# Antibody Fv variants against RlpA

The target was the endolytic peptidoglycan transglycosylase RlpA from Alphaproteobacteria.

Target sequence: MNFKIRMAMLAVATTGLFSITAMEAQAARCGGASWYALTSRTASGERMNPAGLTAAHKTLPLGTKVKVTNQRNGKSLVVRINDRGPFIKGRVLDLSKGAAQRLGFVGAGHTNVCFTPL

Starting Fv, with each chain numbered sequentially: VH: QVQLVQSGAEVKKPGSSVKVSCKASGYSFTSSDFSWVRQAPGQGLEYLGYIFVDTGYTNYNDKFKGRVTITADKSTSTAYMELSSLRSEDTAVYYCARDSVNVDHEKEQVWGQGTMVTVSS VL: DVVMTQSPLSLPVTLGQPASISCRSSQSLLYNPFENMLYWFQQRPGQSPRRLIYKASKRASGVPDRFSGSGSGTDFTLKISRVEAEDVGVYYCMQSVKLPDTFGQGTKLEIK

In silico complex, binder last:
Amino acid sequence: MNFKIRMAMLAVATTGLFSITAMEAQAARCGGASWYALTSRTASGERMNPAGLTAAHKTLPLGTKVKVTNQRNGKSLVVRINDRGPFIKGRVLDLSKGAAQRLGFVGAGHTNVCFTPL
Amino acid sequence: QVQLVQSGAEVKKPGSSVKVSCKASGYSFTSSDFSWVRQAPGQGLEYLGYIFVDTGYTNYNDKFKGRVTITADKSTSTAYMELSSLRSEDTAVYYCARDSVNVDHEKEQVWGQGTMVTVSS
Amino acid sequence: DVVMTQSPLSLPVTLGQPASISCRSSQSLLYNPFENMLYWFQQRPGQSPRRLIYKASKRASGVPDRFSGSGSGTDFTLKISRVEAEDVGVYYCMQSVKLPDTFGQGTKLEIK
């Protein structure tokens, strides 16, 4: 009885955990981030402001605010998604120079971040 | 110890489709980009597209005019590439390659063994 | 698309001697002031490609230090300081600054 119940509960818990993780579109996302210095228009139509607190993301709605944490130093910052990308592989977020300065990685050029939509 | 194991060789007729699988083991499947690259006999390497597994974001080489579909199945840790409306010039070895999205693991790209797809009438 | 041009396309080398392969791109591969999105691959006969160099100059895991990459912007070089028998194969450069990823034509390295 106990093994049968534990197997069934594990299956349900795994299914429930999978359902919870499938809904984690609101959960933190982590990966490599860089910054860029281009001054062209962004996907939102605004001109890129290097001093602003903005970021590019492949799919999050433009205008979305995200809390970004630099995993190397623990610094955090809220930025607004105003562009698409990064389209280089191995990056999940590109930051404006001003955001990278506040997060403390301009000189390194890249870092690992975690970020959560607000 | 990261491994990518691809499905076996296939022989196809023109106009049909092929779906090649790439099963991953040994690391986080969702923190990965999977790229697909092909090589026709005696020729160089050609990019087909990639998927970022976490979000399902894809990019496809426009040369293939929508004939390529790349997917991933998180429950089986398997990436897939489907090429439709096959032509004889699609005869090639098809490779998958994995990159981590963690910058500390940039050194650690892995390739599958390749899948030969032969398109002949 | 970014065009990648390799030279030479055929490279016969005597064992123990150095080898050098050039790669030129039709546009700059700098993504930011620090990162050239240029990669070098080796494909031994009958094998899958293997990445040797990432971001122009950094060696991938398990790659011997006789392999080195250099260059920036549009001009890049792969060097092998002393060619060994296991280095026979085709070498490709690739850019990933702008999708689609594009490869050079390949350089076939052979032992004389």

Binding was never measured, and all structures and outcomes here were computed predictions.

## Light CDR3 and heavy CDR1

Modeling suggested that, with tyrosine in place of light Asp101, the binder gained affinity for the target. The aspartate had formed a salt bridge with target Lys89. Tyrosine instead lay against that lysine and hydrogen-bonded to the backbone of target Phe87, while heavy Asp99 picked up a salt bridge to the lysine. Target Lys89 thus kept a charged partner and gained an aromatic neighbor, which may explain the improvement, although packing also shifted elsewhere. This variant became the reference, the design on which the next substitution was made and judged.

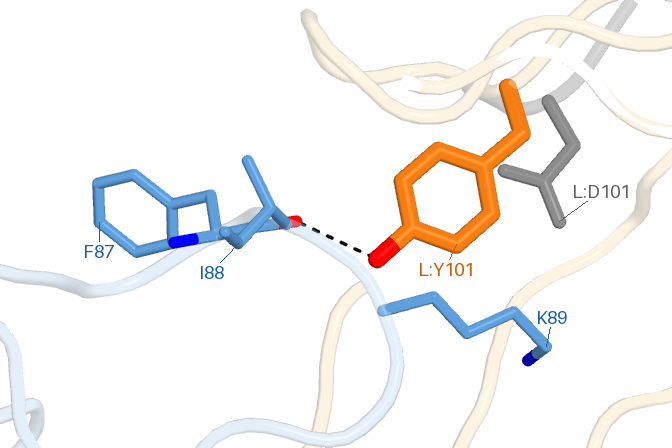
Tyrosine (orange) in place of light Asp101 (gray), with target Phe87, Ile88 and Lys89 in blue. The close-ups each come from a single predicted structure, whose polar contacts are dashed; some don't hold up in repeat predictions, and the text doesn't count them.

Per the model, glutamate in place of heavy Asp33 probably boosted affinity. In the reference, the aspartate only grazed target Gly90. Glutamate, longer by one methylene, formed a salt bridge with target Lys89 and a hydrogen bond to the Gly90 backbone. The extra reach apparently let one carboxylate serve both partners. The substitution was carried forward.

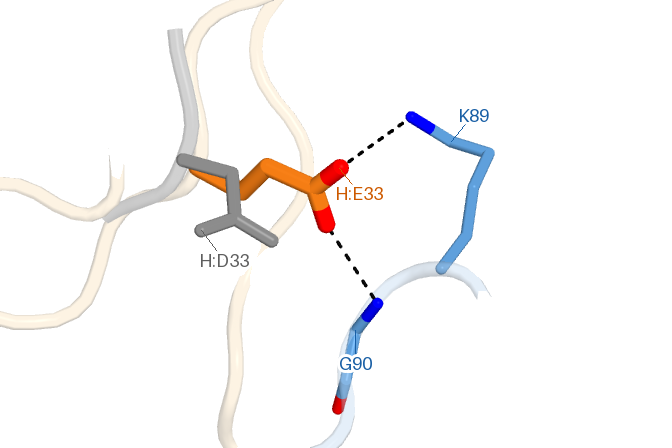
Glutamate in place of heavy Asp33, with target Lys89 and Gly90.

Glycine in place of light Ser96 rendered the binder more potent in predicted binding. Serine had rested against target Lys89, whereas glycine made a main-chain hydrogen bond with that residue's backbone. Light Met94 also came into contact with the lysine. Removing the side chain plausibly gave the loop the room or flexibility to pair its backbone with the target's. The glycine joined the reference.

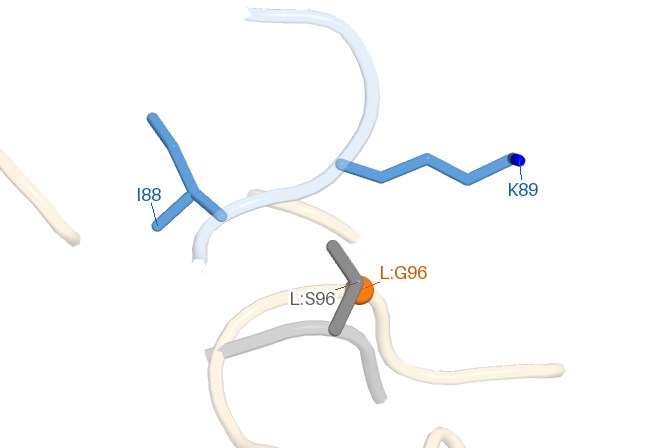
Glycine in place of light Ser96, with target Ile88 and Lys89.

## Heavy CDR3 at target Asn112

With serine in place of heavy Asp104, the modeled interaction was undermined. Both residues hydrogen-bonded to target Asn112, so the direct contacts did not explain the loss. The aspartate paired with target Arg72 in some other models, including the starting one, so its charge may have been useful. Aspartate was retained.

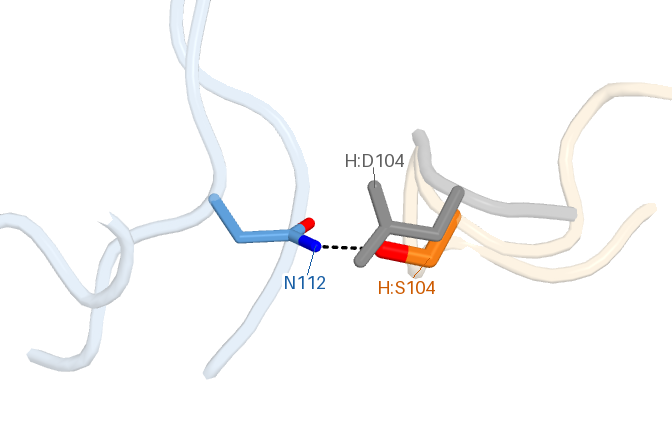
Serine in place of heavy Asp104, with target Asn112.

## Heavy CDR1 at target Lys89 and Gly90

The variant with tyrosine in place of heavy Glu33 was predicted to bind far worse. The ring lay against target Lys89 and Gly90 but replaced neither the salt bridge nor the backbone hydrogen bond. Heavy Asp54 also lost its salt bridge with target Arg29, and new contacts from heavy Tyr50 evidently did not compensate. Packing alone seemed a poor exchange for a well-placed carboxylate, and the reference stood.

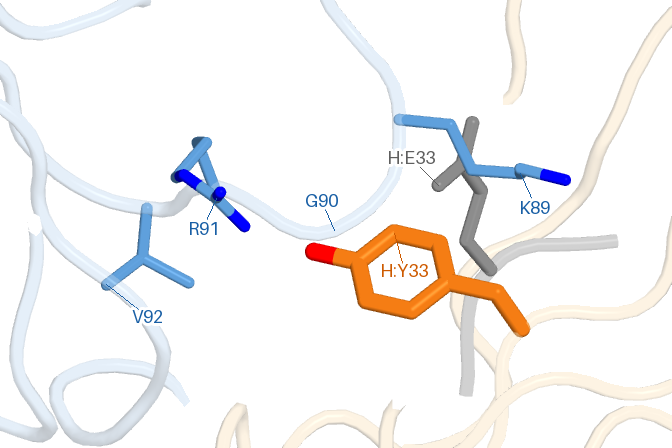
Tyrosine in place of heavy Glu33, with target Lys89, Gly90, Arg91 and Val92.

The binder with aspartate back in place of heavy Glu33 was expected to bind far less avidly than the reference. Aspartate kept the hydrogen bond to the target Gly90 backbone and still touched Lys89, but formed no salt bridge. Heavy Phe52 also lost contact with target Lys58. Together, the variants at this position suggested that it needed both a negative charge and the length to deliver it. Glutamate stayed.

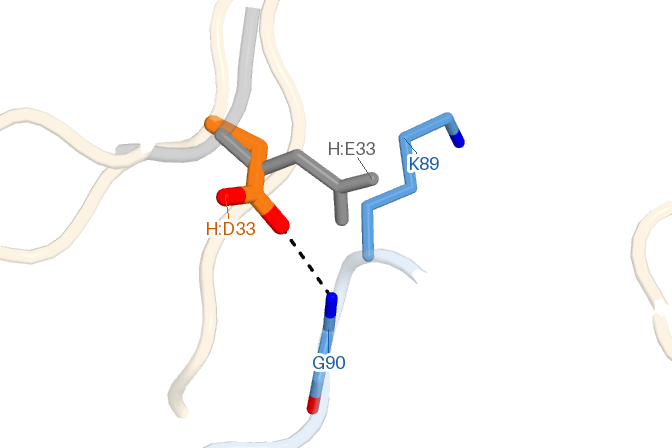
Aspartate in place of heavy Glu33, with target Lys89 and Gly90.

Modeling suggested that tryptophan in place of heavy Ser35 cost the binder affinity. The serine's hydrogen bond to target Lys89 gave way to packing by the indole, and the backbone bond between light Gly96 and that lysine was among the contacts lost. The large ring probably crowded a site better suited to a small polar group. It was not kept.

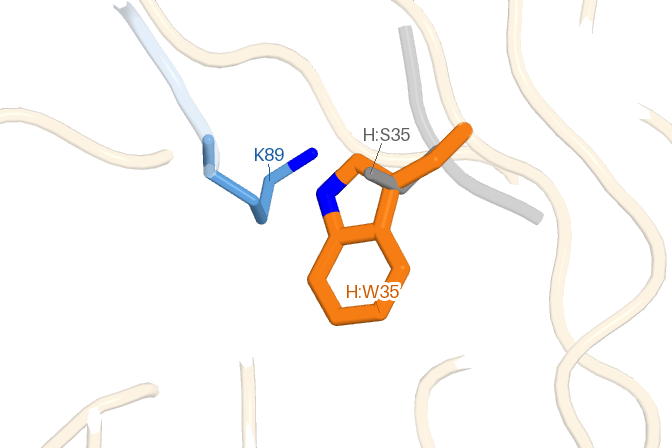
Tryptophan in place of heavy Ser35, with target Lys89.

## The CDR3 loops

Per the model, histidine in place of heavy Asn102 probably lowered affinity. Asparagine had hydrogen-bonded to target Asn112, while histidine leaned on target Cys30 instead. The amide's polar bond to this strand was apparently worth more than the ring's contact, and asparagine remained.

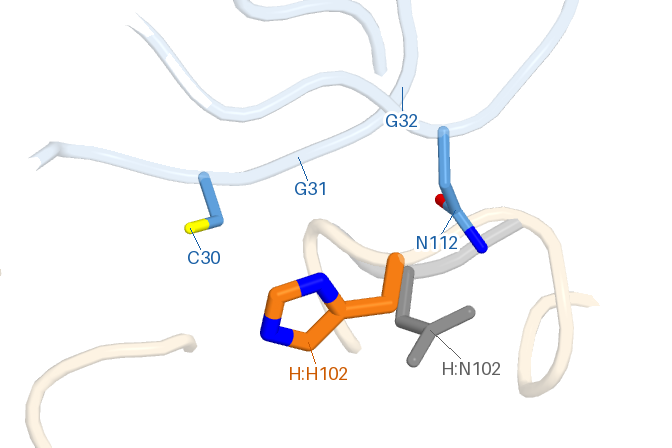
Histidine in place of heavy Asn102, with target Cys30, Gly31, Gly32 and Asn112.

Leucine in place of light Val97 left the binder about equally potent in predicted binding. Either side chain only brushed target Phe87 and Ile88, so the added carbon presumably found little surface to bury. A salt bridge appeared between heavy Asp104 and target Arg72 without evident net benefit. The reference kept valine.

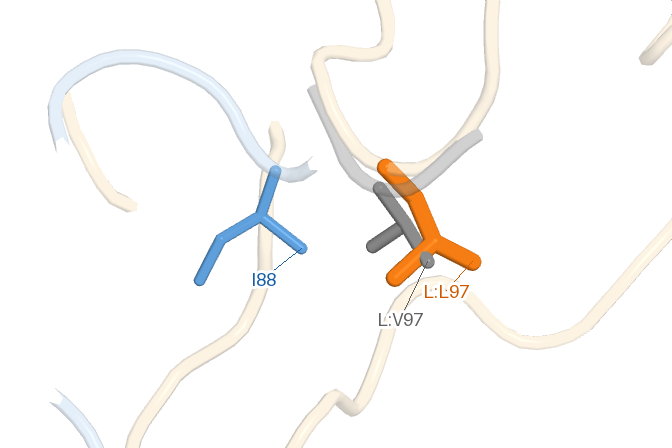
Leucine in place of light Val97, with target Ile88.

Owing to glutamine in place of heavy Asp99, the computed interaction was weakened. The salt bridge to target Lys89 disappeared, and the neutral amide made only glancing contact with that lysine and Gly90. Elsewhere, heavy Asp104 gained a salt bridge with target Arg72 and heavy Asp54 lost its own with target Arg29. The result suggested that the lysine favored a second carboxylate alongside heavy Glu33. The variant was set aside.

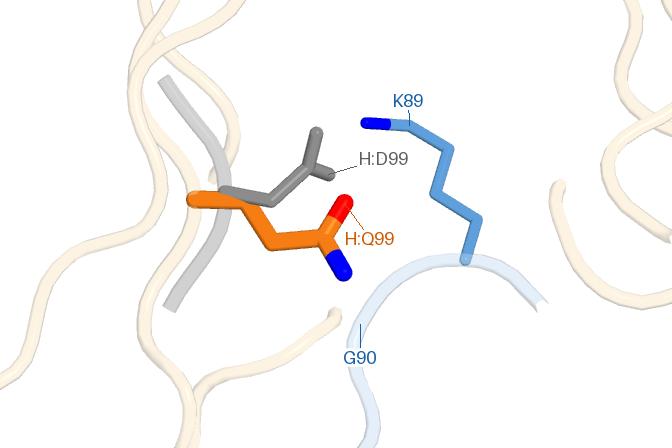
Glutamine in place of heavy Asp99, with target Lys89 and Gly90.

## The CDR2 loops

The variant with tryptophan in place of heavy Phe52 bound worse in the prediction. Phenylalanine had fitted against target Lys58, Gly90 and Val92, of which tryptophan kept only Val92. Neighboring losses included the hydrogen bond from heavy Glu33 to target Gly90 and the salt bridge from heavy Asp54 to target Arg29. The larger ring likely disturbed the local fit, and phenylalanine was retained.

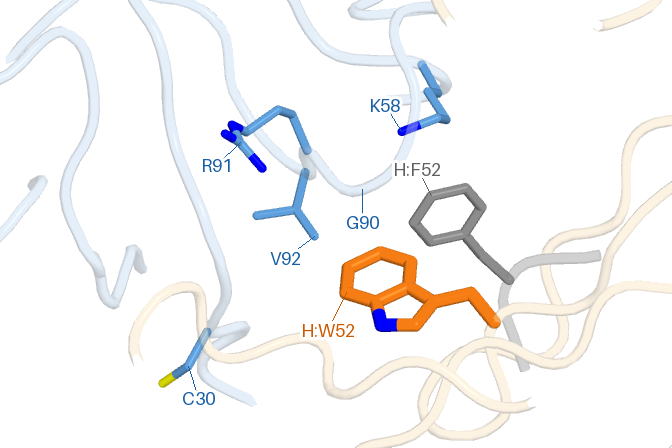
Tryptophan in place of heavy Phe52, with target Cys30, Lys58, Gly90, Arg91 and Val92.

The binder with glutamine in place of light Lys55 was expected to bind more avidly than the reference. The lysine had held a positive charge close to target Arg91. Glutamine scarcely contacted target Arg91 or His110, so the gain probably came from relieving repulsion. Heavy Val103 also settled against that arginine, although light Arg51 now sat near the like charge of target Lys89. This variant became the reference.

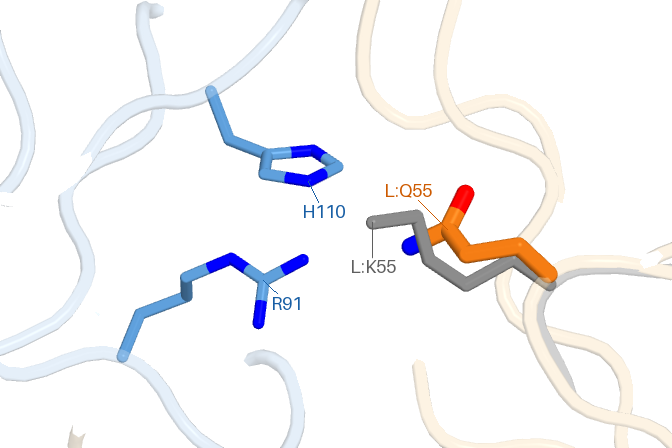
Glutamine in place of light Lys55, with target Arg91 and His110.

Modeling suggested that, with phenylalanine in place of heavy Tyr57, the binder retained about the same affinity. Both rings lay against target Lys58 and Thr59, and phenylalanine also reached target Phe87. The hydroxyl seemed dispensable, but the extra contact brought no clear advantage, so tyrosine stayed.

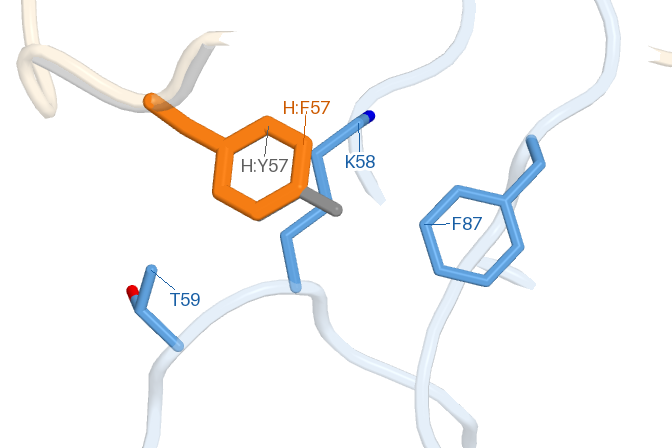
Phenylalanine in place of heavy Tyr57, with target Lys58, Thr59 and Phe87.

Per the model, histidine in place of heavy Tyr57 probably made little difference to affinity. The smaller, more polar ring preserved the contacts with target Lys58 and Thr59, suggesting that this loop accepted several kinds of flat side chain. The reference was unchanged.

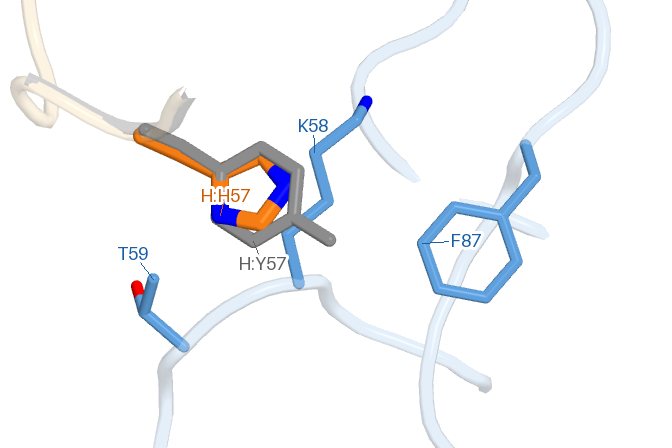
Histidine in place of heavy Tyr57, with target Lys58, Thr59 and Phe87.

## The whole interface

The best design combined heavy Glu33 with light Gln55, Gly96 and Tyr101. It was predicted to bind far better than the starting Fv, and its interface was modeled with confidence.

Final Fv: VH: QVQLVQSGAEVKKPGSSVKVSCKASGYSFTSSEFSWVRQAPGQGLEYLGYIFVDTGYTNYNDKFKGRVTITADKSTSTAYMELSSLRSEDTAVYYCARDSVNVDHEKEQVWGQGTMVTVSS VL: DVVMTQSPLSLPVTLGQPASISCRSSQSLLYNPFENMLYWFQQRPGQSPRRLIYQASKRASGVPDRFSGSGSGTDFTLKISRVEAEDVGVYYCMQGVKLPYTFGQGTKLEIK

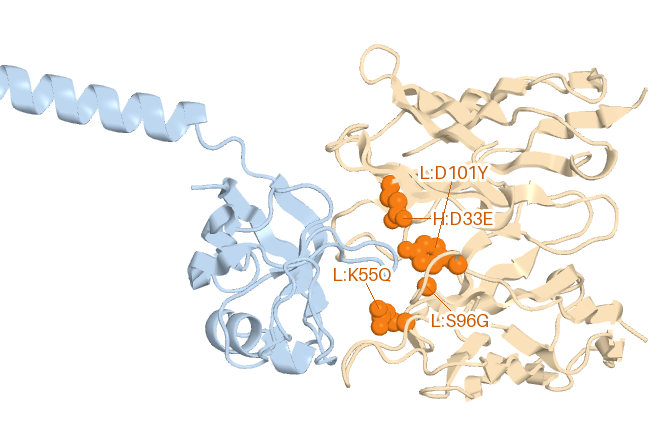
The final complex, with the target pale blue, the binder pale orange and the side chains that differ from the start as orange spheres.

Above all, the predictions favored surrounding target Lys89 with complementary groups. These were a long acidic side chain at heavy 33, a second carboxylate at heavy 99, a small hydroxyl at heavy 35, tyrosine at light 101 and glycine for backbone pairing at light 96. They also preferred a neutral residue at light 55 beside target Arg91, phenylalanine at heavy 52, and asparagine and aspartate at heavy 102 and 104 facing target Asn112. Heavy 57 and light 97 tolerated the similar side chains tried.

The models argued against shortening the acid at heavy 33, removing the charge at heavy 33, 99 or 104, and placing a positive charge beside target Arg91. They also disfavored tryptophan at heavy 35 or 52 and histidine at heavy 102, where each larger ring came at the cost of an existing hydrogen bond.